The binder covers a surface of the YjbR protein from Actinomycetes where strands, loops and helices meet, presenting a mix of nonpolar and charged side chains. It is a 92-residue minibinder that faces this surface with its third and fourth helices. All structures and binding changes here are a computer model's predictions, not laboratory observations.

Target sequence: MNIDEVSRAALSLAGVRESSRAGRLKWALDGRLVARQIDDESVVIRTDFAEREQVLRAHPTTFFVPPRFDAHMMVVARLPDADPAAVTAAIHAAWELQRSA

Starting binder: SKSKKELKKEFRKTVKEFRKALKKLAKEAPIPKSVLKKIDKNVDGSASKIENAASALFQLDDENEDNPKVQKRIKELFKLARKLFRIAVALQ

Computed backbone of the complex, before any changes:
Amino acid sequence: MNIDEVSRAALSLAGVRESSRAGRLKWALDGRLVARQIDDESVVIRTDFAEREQVLRAHPTTFFVPPRFDAHMMVVARLPDADPAAVTAAIHAAWELQRSA
Amino acid sequence: SKSKKELKKEFRKTVKEFRKALKKLAKEAPIPKSVLKKIDKNVDGSASKIENAASALFQLDDENEDNPKVQKRIKELFKLARKLFRIAVALQ
């Protein structure tokens, strides 16, 4: 999976807007984070506290959390190694989370 | 097994710890007052409001990725927010 595929998945969701900050892409609903690029081939995807544990357990080869972010409400996907269906589902869940906010 | 009364007491104590750590962060970094007010207002609330405070912390962490002192404080704040969230859910 690549960044263009992430962008397409995020922008297919109602109200999601793409922006750029310091050369890195961000996808948000009304300013609330859905996903953002953290390097050339990795994205952060917003979760709630409970969903984070669920996606890490279900897709341990797609998602991880760096030790620095041990308690953060997010997961990271390394796109070259990622299952595209799992990433797309996580982006959709992040959108649902922010739509309900 | 903790009672509802014990959980409420632990919640209030943890909010105090969170606010103390947030004040230290505010002295260590130039954070907009509106962001600090949002975090402070929401951390003493429902589970969904605590998640909103954690979301604002996520944004601050991203904006300060090259400052180890700020990163340490934000990690501490996230640990406290996760604890507050678990208590808030248990009290529902």

Each candidate is made from, and compared with, the template, the best design so far. Replaced residues belong to the binder, and the residues they touch belong to the target.

## Candidate 1

Binder E51 lies against target D48, F49 and M73, and binder F85 against F49. What does E51→Y + F85→L do?

Result: Computed binding goes down. No reliable pose emerges, so contacts cannot show which replacement is responsible.

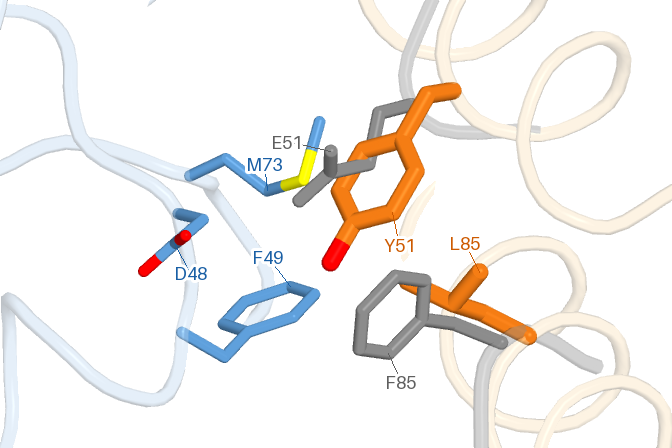
E51→Y + F85→L near D48, F49 and M73, with old side chains gray, new ones orange and target residues blue. Dashes in these pictures mark polar contacts in a single prediction; some don't hold up in repeat predictions, and the text doesn't count them.

## Candidate 2

What about F85→L alone, at the helix 4 contact with F49?

Result: Computed binding is about unchanged. L85 only grazes M73, and binder E51 loses D48 and F49. The previous drop therefore probably involves Y51, alone or in combination.

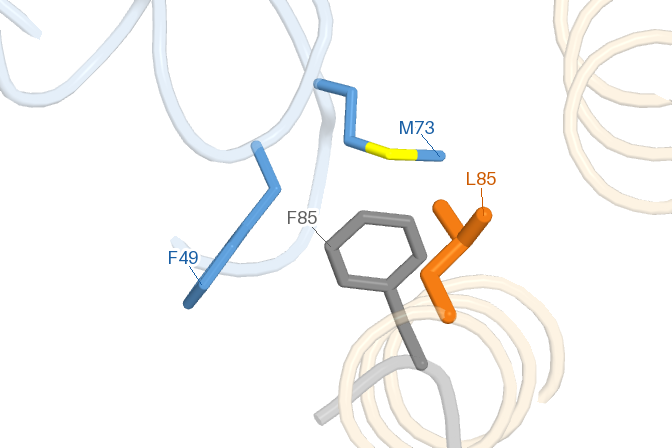
F85→L with target F49 and M73.

## Candidate 3

E51, in helix 3, hydrogen-bonds to the F49 backbone but sits near the like-charged D48. How does E51→F fare?

Result: It is superior by the score and becomes the template. The pose shifts: F51 rests on R46, M73 and L97, while binder F85 adds D48 and M73. Trading charge repulsion for nonpolar packing likely helps.

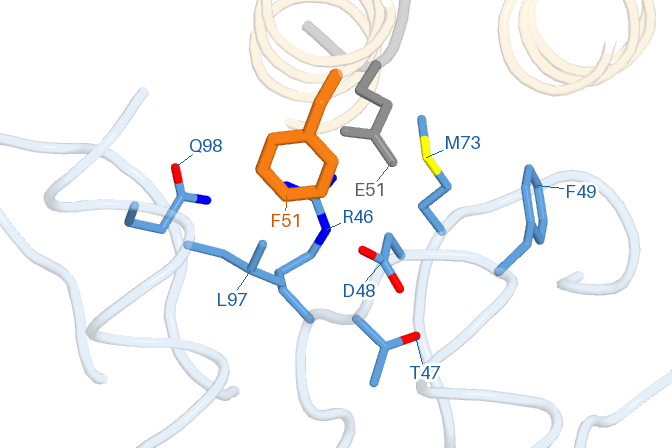
E51→F among target R46, D48, F49, M73 and L97.

## Candidate 4

F85 now touches D48, F49 and M73. What does F85→L do in this setting?

Result: Computed binding falls sharply, with no dependable pose. The shifted binder seems to rely on this ring more than the starting design does.

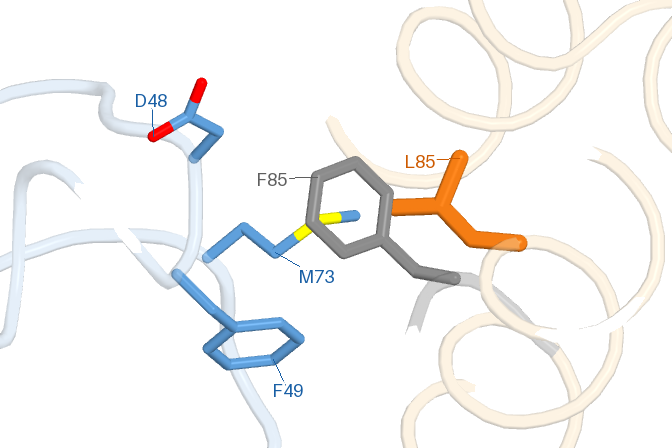
F85→L beside target D48, F49 and M73.

## Candidate 5

What follows from F85→Y, against the same three residues?

Result: Computed binding goes up, and Y85 is kept. It packs on F49 and M73, while binder F51 gains a backbone hydrogen bond to R46 and binder E63 meets R21. The hydroxyl has no evident partner, so the benefit may be indirect.

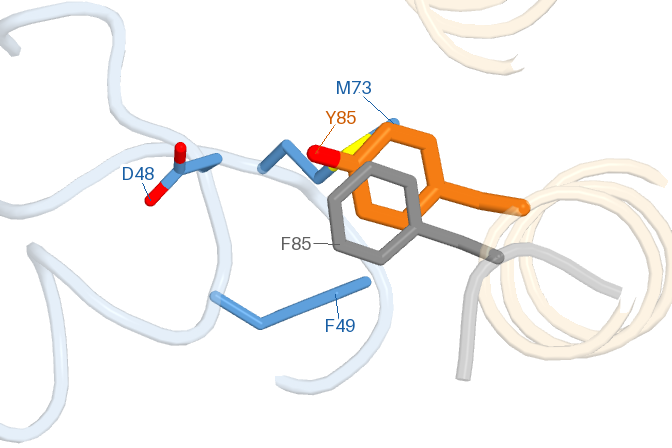
F85→Y beside target D48, F49 and M73.

## Candidate 6

F51 contacts R46, T47, M73 and L97. What is the effect of F51→L?

Result: The candidate is inferior by the score. L51 lies on D48 and F49 instead, and binder D62 loses its salt bridge to R21. Leucine apparently cannot hold the ring's place.

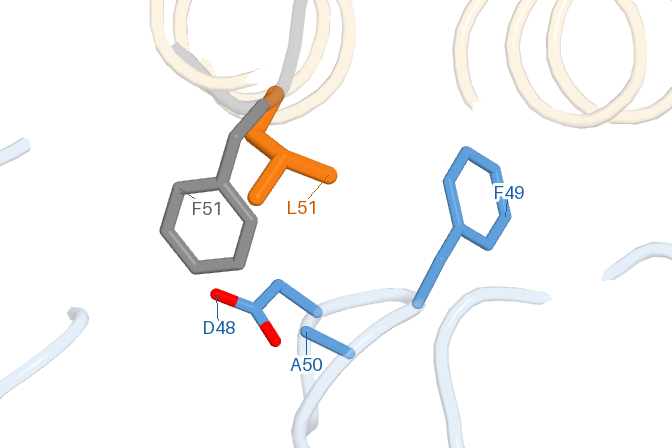
F51→L near target D48, F49 and A50, with the old binder overlaid on the new pose.

## Candidate 7

In helix 3, S55 hydrogen-bonds to R46, and D62 forms salt bridges with R21 and R36. How does S55→Y + D62→W compare?

Result: Computed binding drops steeply, and the pose is uncertain. Added bulk or lost charge pairing could explain it, but the replacements cannot be separated.

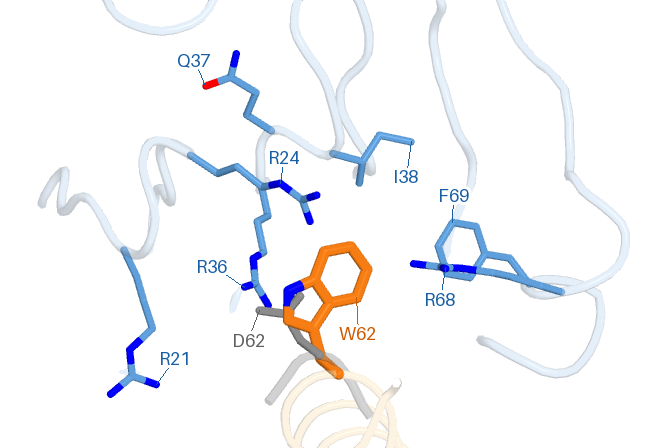
D62→W among target residues including R21, R24, R36 and R68.

## Candidate 8

F51→Y adds a hydroxyl to the ring lying on R46, T47, M73 and L97. What happens?

Result: The candidate is about level by the score, so F51 stays. Y51 keeps most of the packing and hydrogen-bonds to R46 and Q98. Binder R82 and R86 approach target R52, and repulsion may offset any gain.

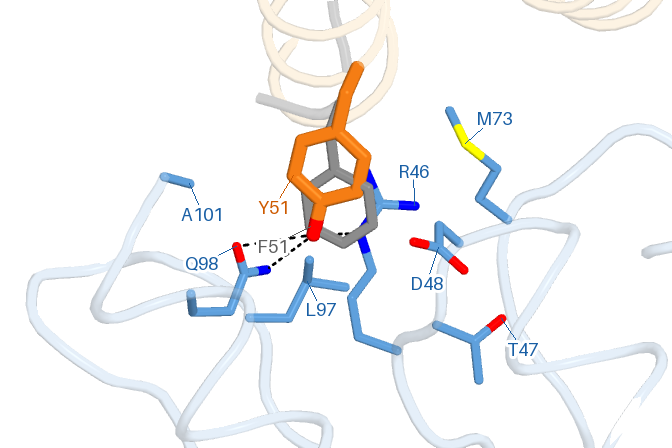
F51→Y with target R46, M73, L97 and Q98.

## Candidate 9

R82, in helix 4, lies along F49 and A71 and pairs with D70. What does R82→N bring?

Result: A large fall in computed binding. N82 touches only F49, and binder Y85 loses that residue. Binder K75 takes over the D70 salt bridge, suggesting that arginine's reach and packing matter as well as its charge.

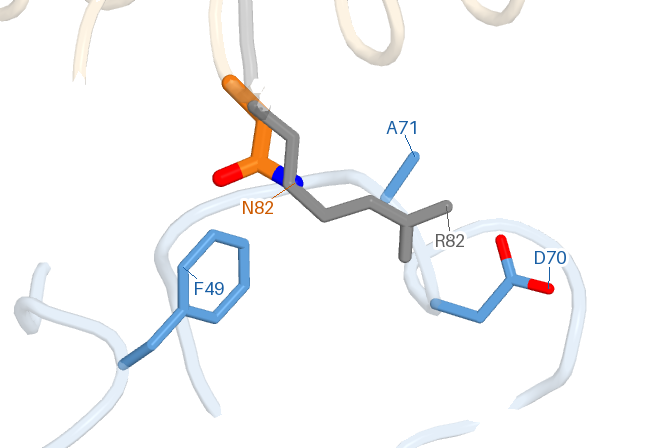
R82→N near target F49, D70 and A71.

## Candidate 10

F51 covers R46, T47, M73 and L97, while nearby A54 brushes R46 and M73. How does F51→M + A54→L perform?

Result: It is far inferior by the score. Both new side chains touch M73, but the salt bridges from binder D62 to R21 and binder R82 to D70 disappear. Either replacement might unsettle the fit.

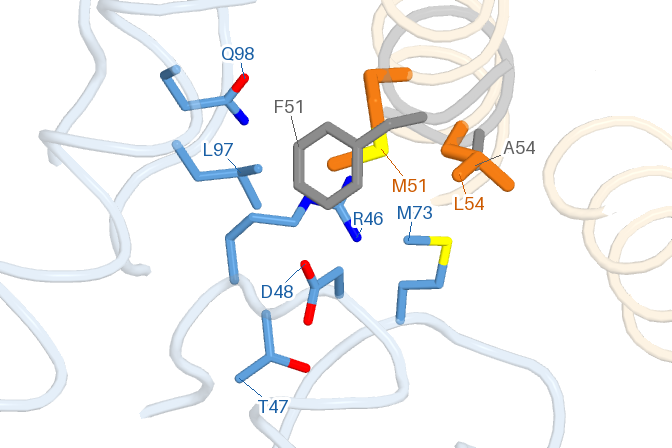
F51→M + A54→L near target R46, M73 and L97.

## Candidate 11

What does A54→N do at that light contact with R46 and M73?

Result: Computed binding rises, making this the template. N54 hydrogen-bonds to R46 and packs on M73. A small amide seems to suit this partly polar spot, even though binder F51 loses its backbone bond and the salt bridges to target R21 and R68 go.

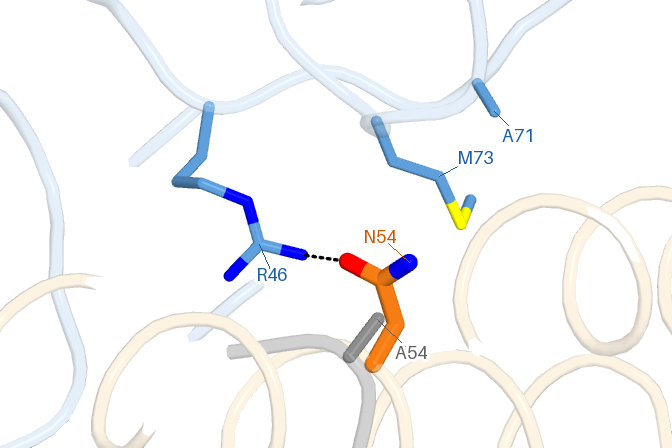
A54→N with target R46, A71 and M73.

## Candidate 12

F78 rests on A71 and H72, and R82 engages F49, D70 and A71. What comes of F78→Y + R82→F?

Result: Computed binding goes far down, without a trustworthy pose. Losing the arginine is a plausible cause, given candidate 9, but Y78 is not tested alone.

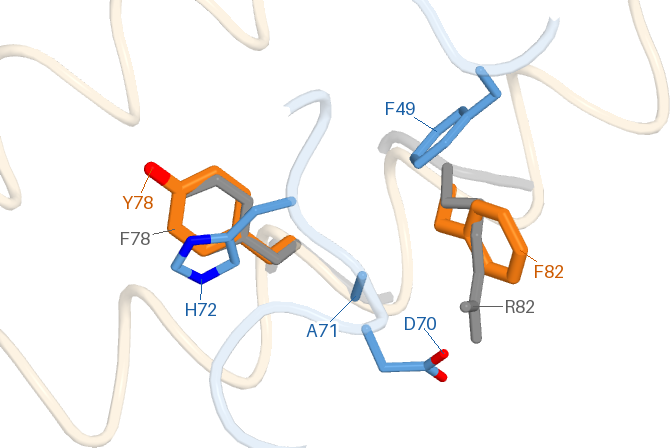
F78→Y + R82→F by target F49, D70, A71 and H72.

## Candidate 13

Q59, in helix 3, has no lasting target contact. What does Q59→N do?

Result: Computed binding holds about steady, and Q59 remains. N59 hydrogen-bonds to the G31 backbone while binder R82 loses its bond to the D70 backbone, perhaps an even trade.

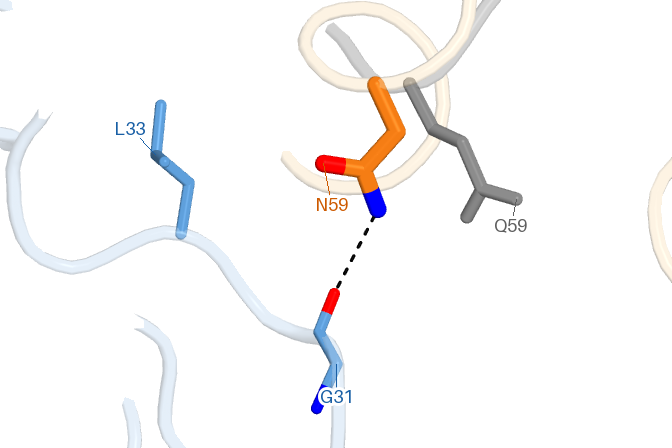
Q59→N near target G31 and L33.

## Candidate 14

S55 hydrogen-bonds to R46. How does S55→I fare?

Result: By the score it is much inferior. I55 lies against R32, and binder F58 loses R46 and gains R36. A branched side chain probably crowds this spot and displaces the helix.

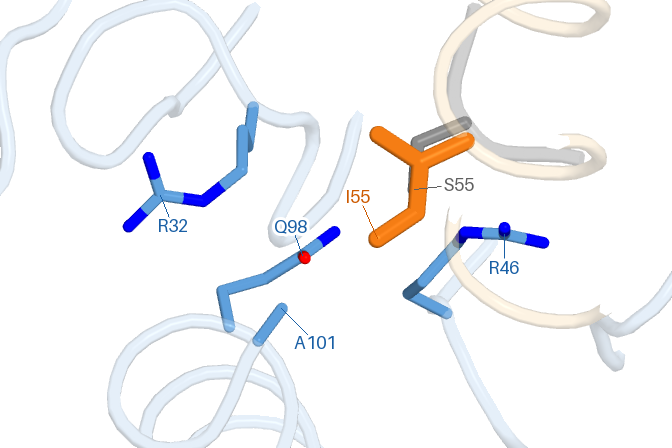
S55→I with target R32, R46, Q98 and A101.

## Candidate 15

S48, in helix 3, makes no consistent target contact. What follows S48→N?

Result: Computed binding hardly moves, and the template stands. N48 also finds no steady partner, which likely explains the indifference.

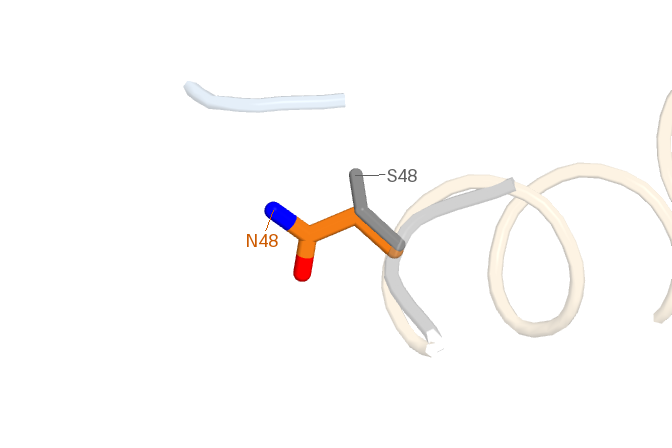
S48→N, with no target residue close enough to draw.

## Candidate 16

D61, in helix 3, hydrogen-bonds to H72. What is the outcome of D61→H?

Result: Computed binding declines. H61 scarcely reaches H72, suggesting that the carboxylate is the better partner for this histidine.

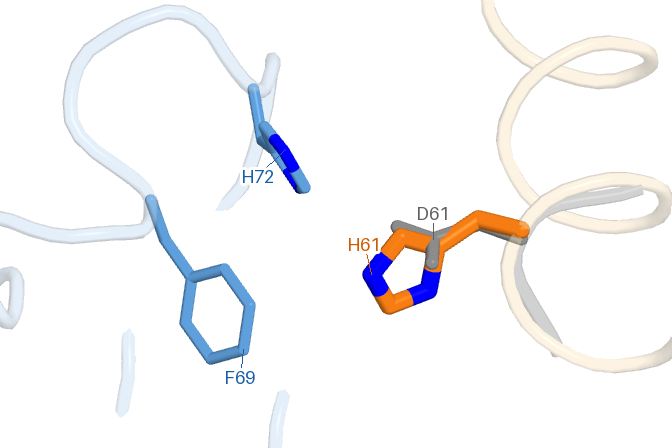
D61→H beside target F69 and H72.

## Candidate 17

With binder N54 in place, F51 touches R46, M73, L97 and Q98. How does F51→Y compare here?

Result: It is inferior by the score. Y51 keeps those contacts, hydrogen-bonds to Q98 and reaches A101, which binder N52 loses. The contacts do not clearly explain the drop.

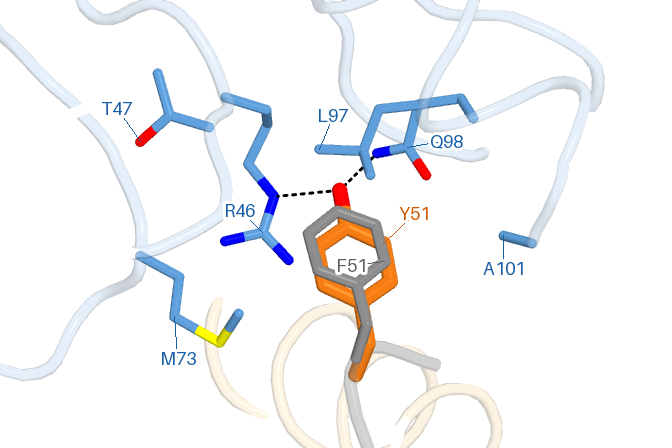
F51→Y with target R46, M73, L97, Q98 and A101.

## Candidate 18

Y85 sits on F49 and M73. What does Y85→I do?

Result: Computed binding goes down heavily. I85 retains only M73, so an aromatic ring seems necessary to cover F49 in this pose.

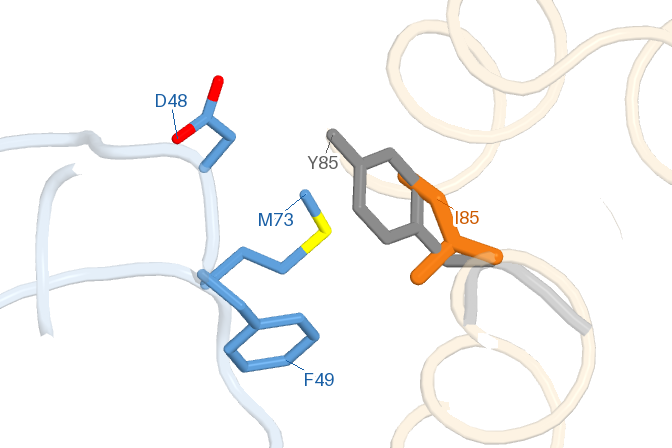
Y85→I near target D48, F49 and M73.

## Candidate 19

S48 has no regular partner, and S55 hydrogen-bonds to R46. What about S48→N + S55→G?

Result: The pair is superior by the score and is kept. N48 just brushes A101, and G55 just brushes R46. Binder F51 regains its backbone bond to R46, and binder N54 bonds to the backbones of A71 and M73. Since S48→N alone changes little, glycine may be letting the helix settle closer, though it is never tested separately.

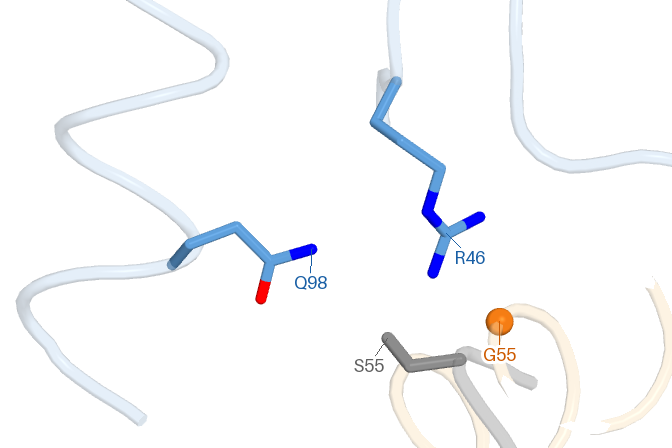
S55→G near target R46 and Q98.

## What the target wants

Candidate 19 is the best overall, carrying S48→N + E51→F + A54→N + S55→G + F85→Y. Its computed binding is far above that of the start, and its interface is predicted with confidence.

Final binder: SKSKKELKKEFRKTVKEFRKALKKLAKEAPIPKSVLKKIDKNVDGSANKIFNANGALFQLDDENEDNPKVQKRIKELFKLARKLYRIAVALQ

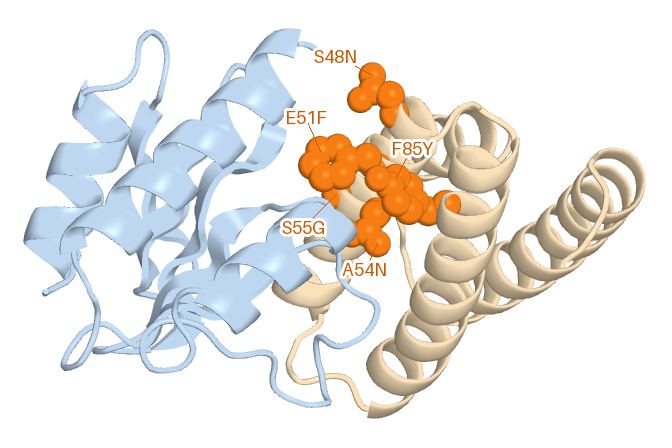
The final complex, with the target pale blue, the binder pale orange and the changed side chains as orange spheres.

The predictions favor two aromatic anchors around target M73: phenylalanine at binder 51, lying also on R46 and L97, and tyrosine at 85, covering F49. Between the anchor at 51 and the rest of helix 3, they favor a small amide at 54 to bond with the target's backbone and minimal bulk at 55. Binder F58, never replaced, packs against L33, R36, V44, F69, H72 and M74, while binder F78 covers A71 and H72.

Charged residues complete the modelled interface. Binder R82 spans F49 and A71 and pairs with D70, binder D61 meets R68 and H72, and binder D62 and E65 face the target's arginines, both reaching R24 and D62 also R36.

In this pose, the predictions argue against aliphatic side chains at 51 or 85, bulk at 55, and giving up R82 or D61. An extra hydrogen bond, as from tyrosine at 51 or asparagine at 59, does not by itself raise computed binding.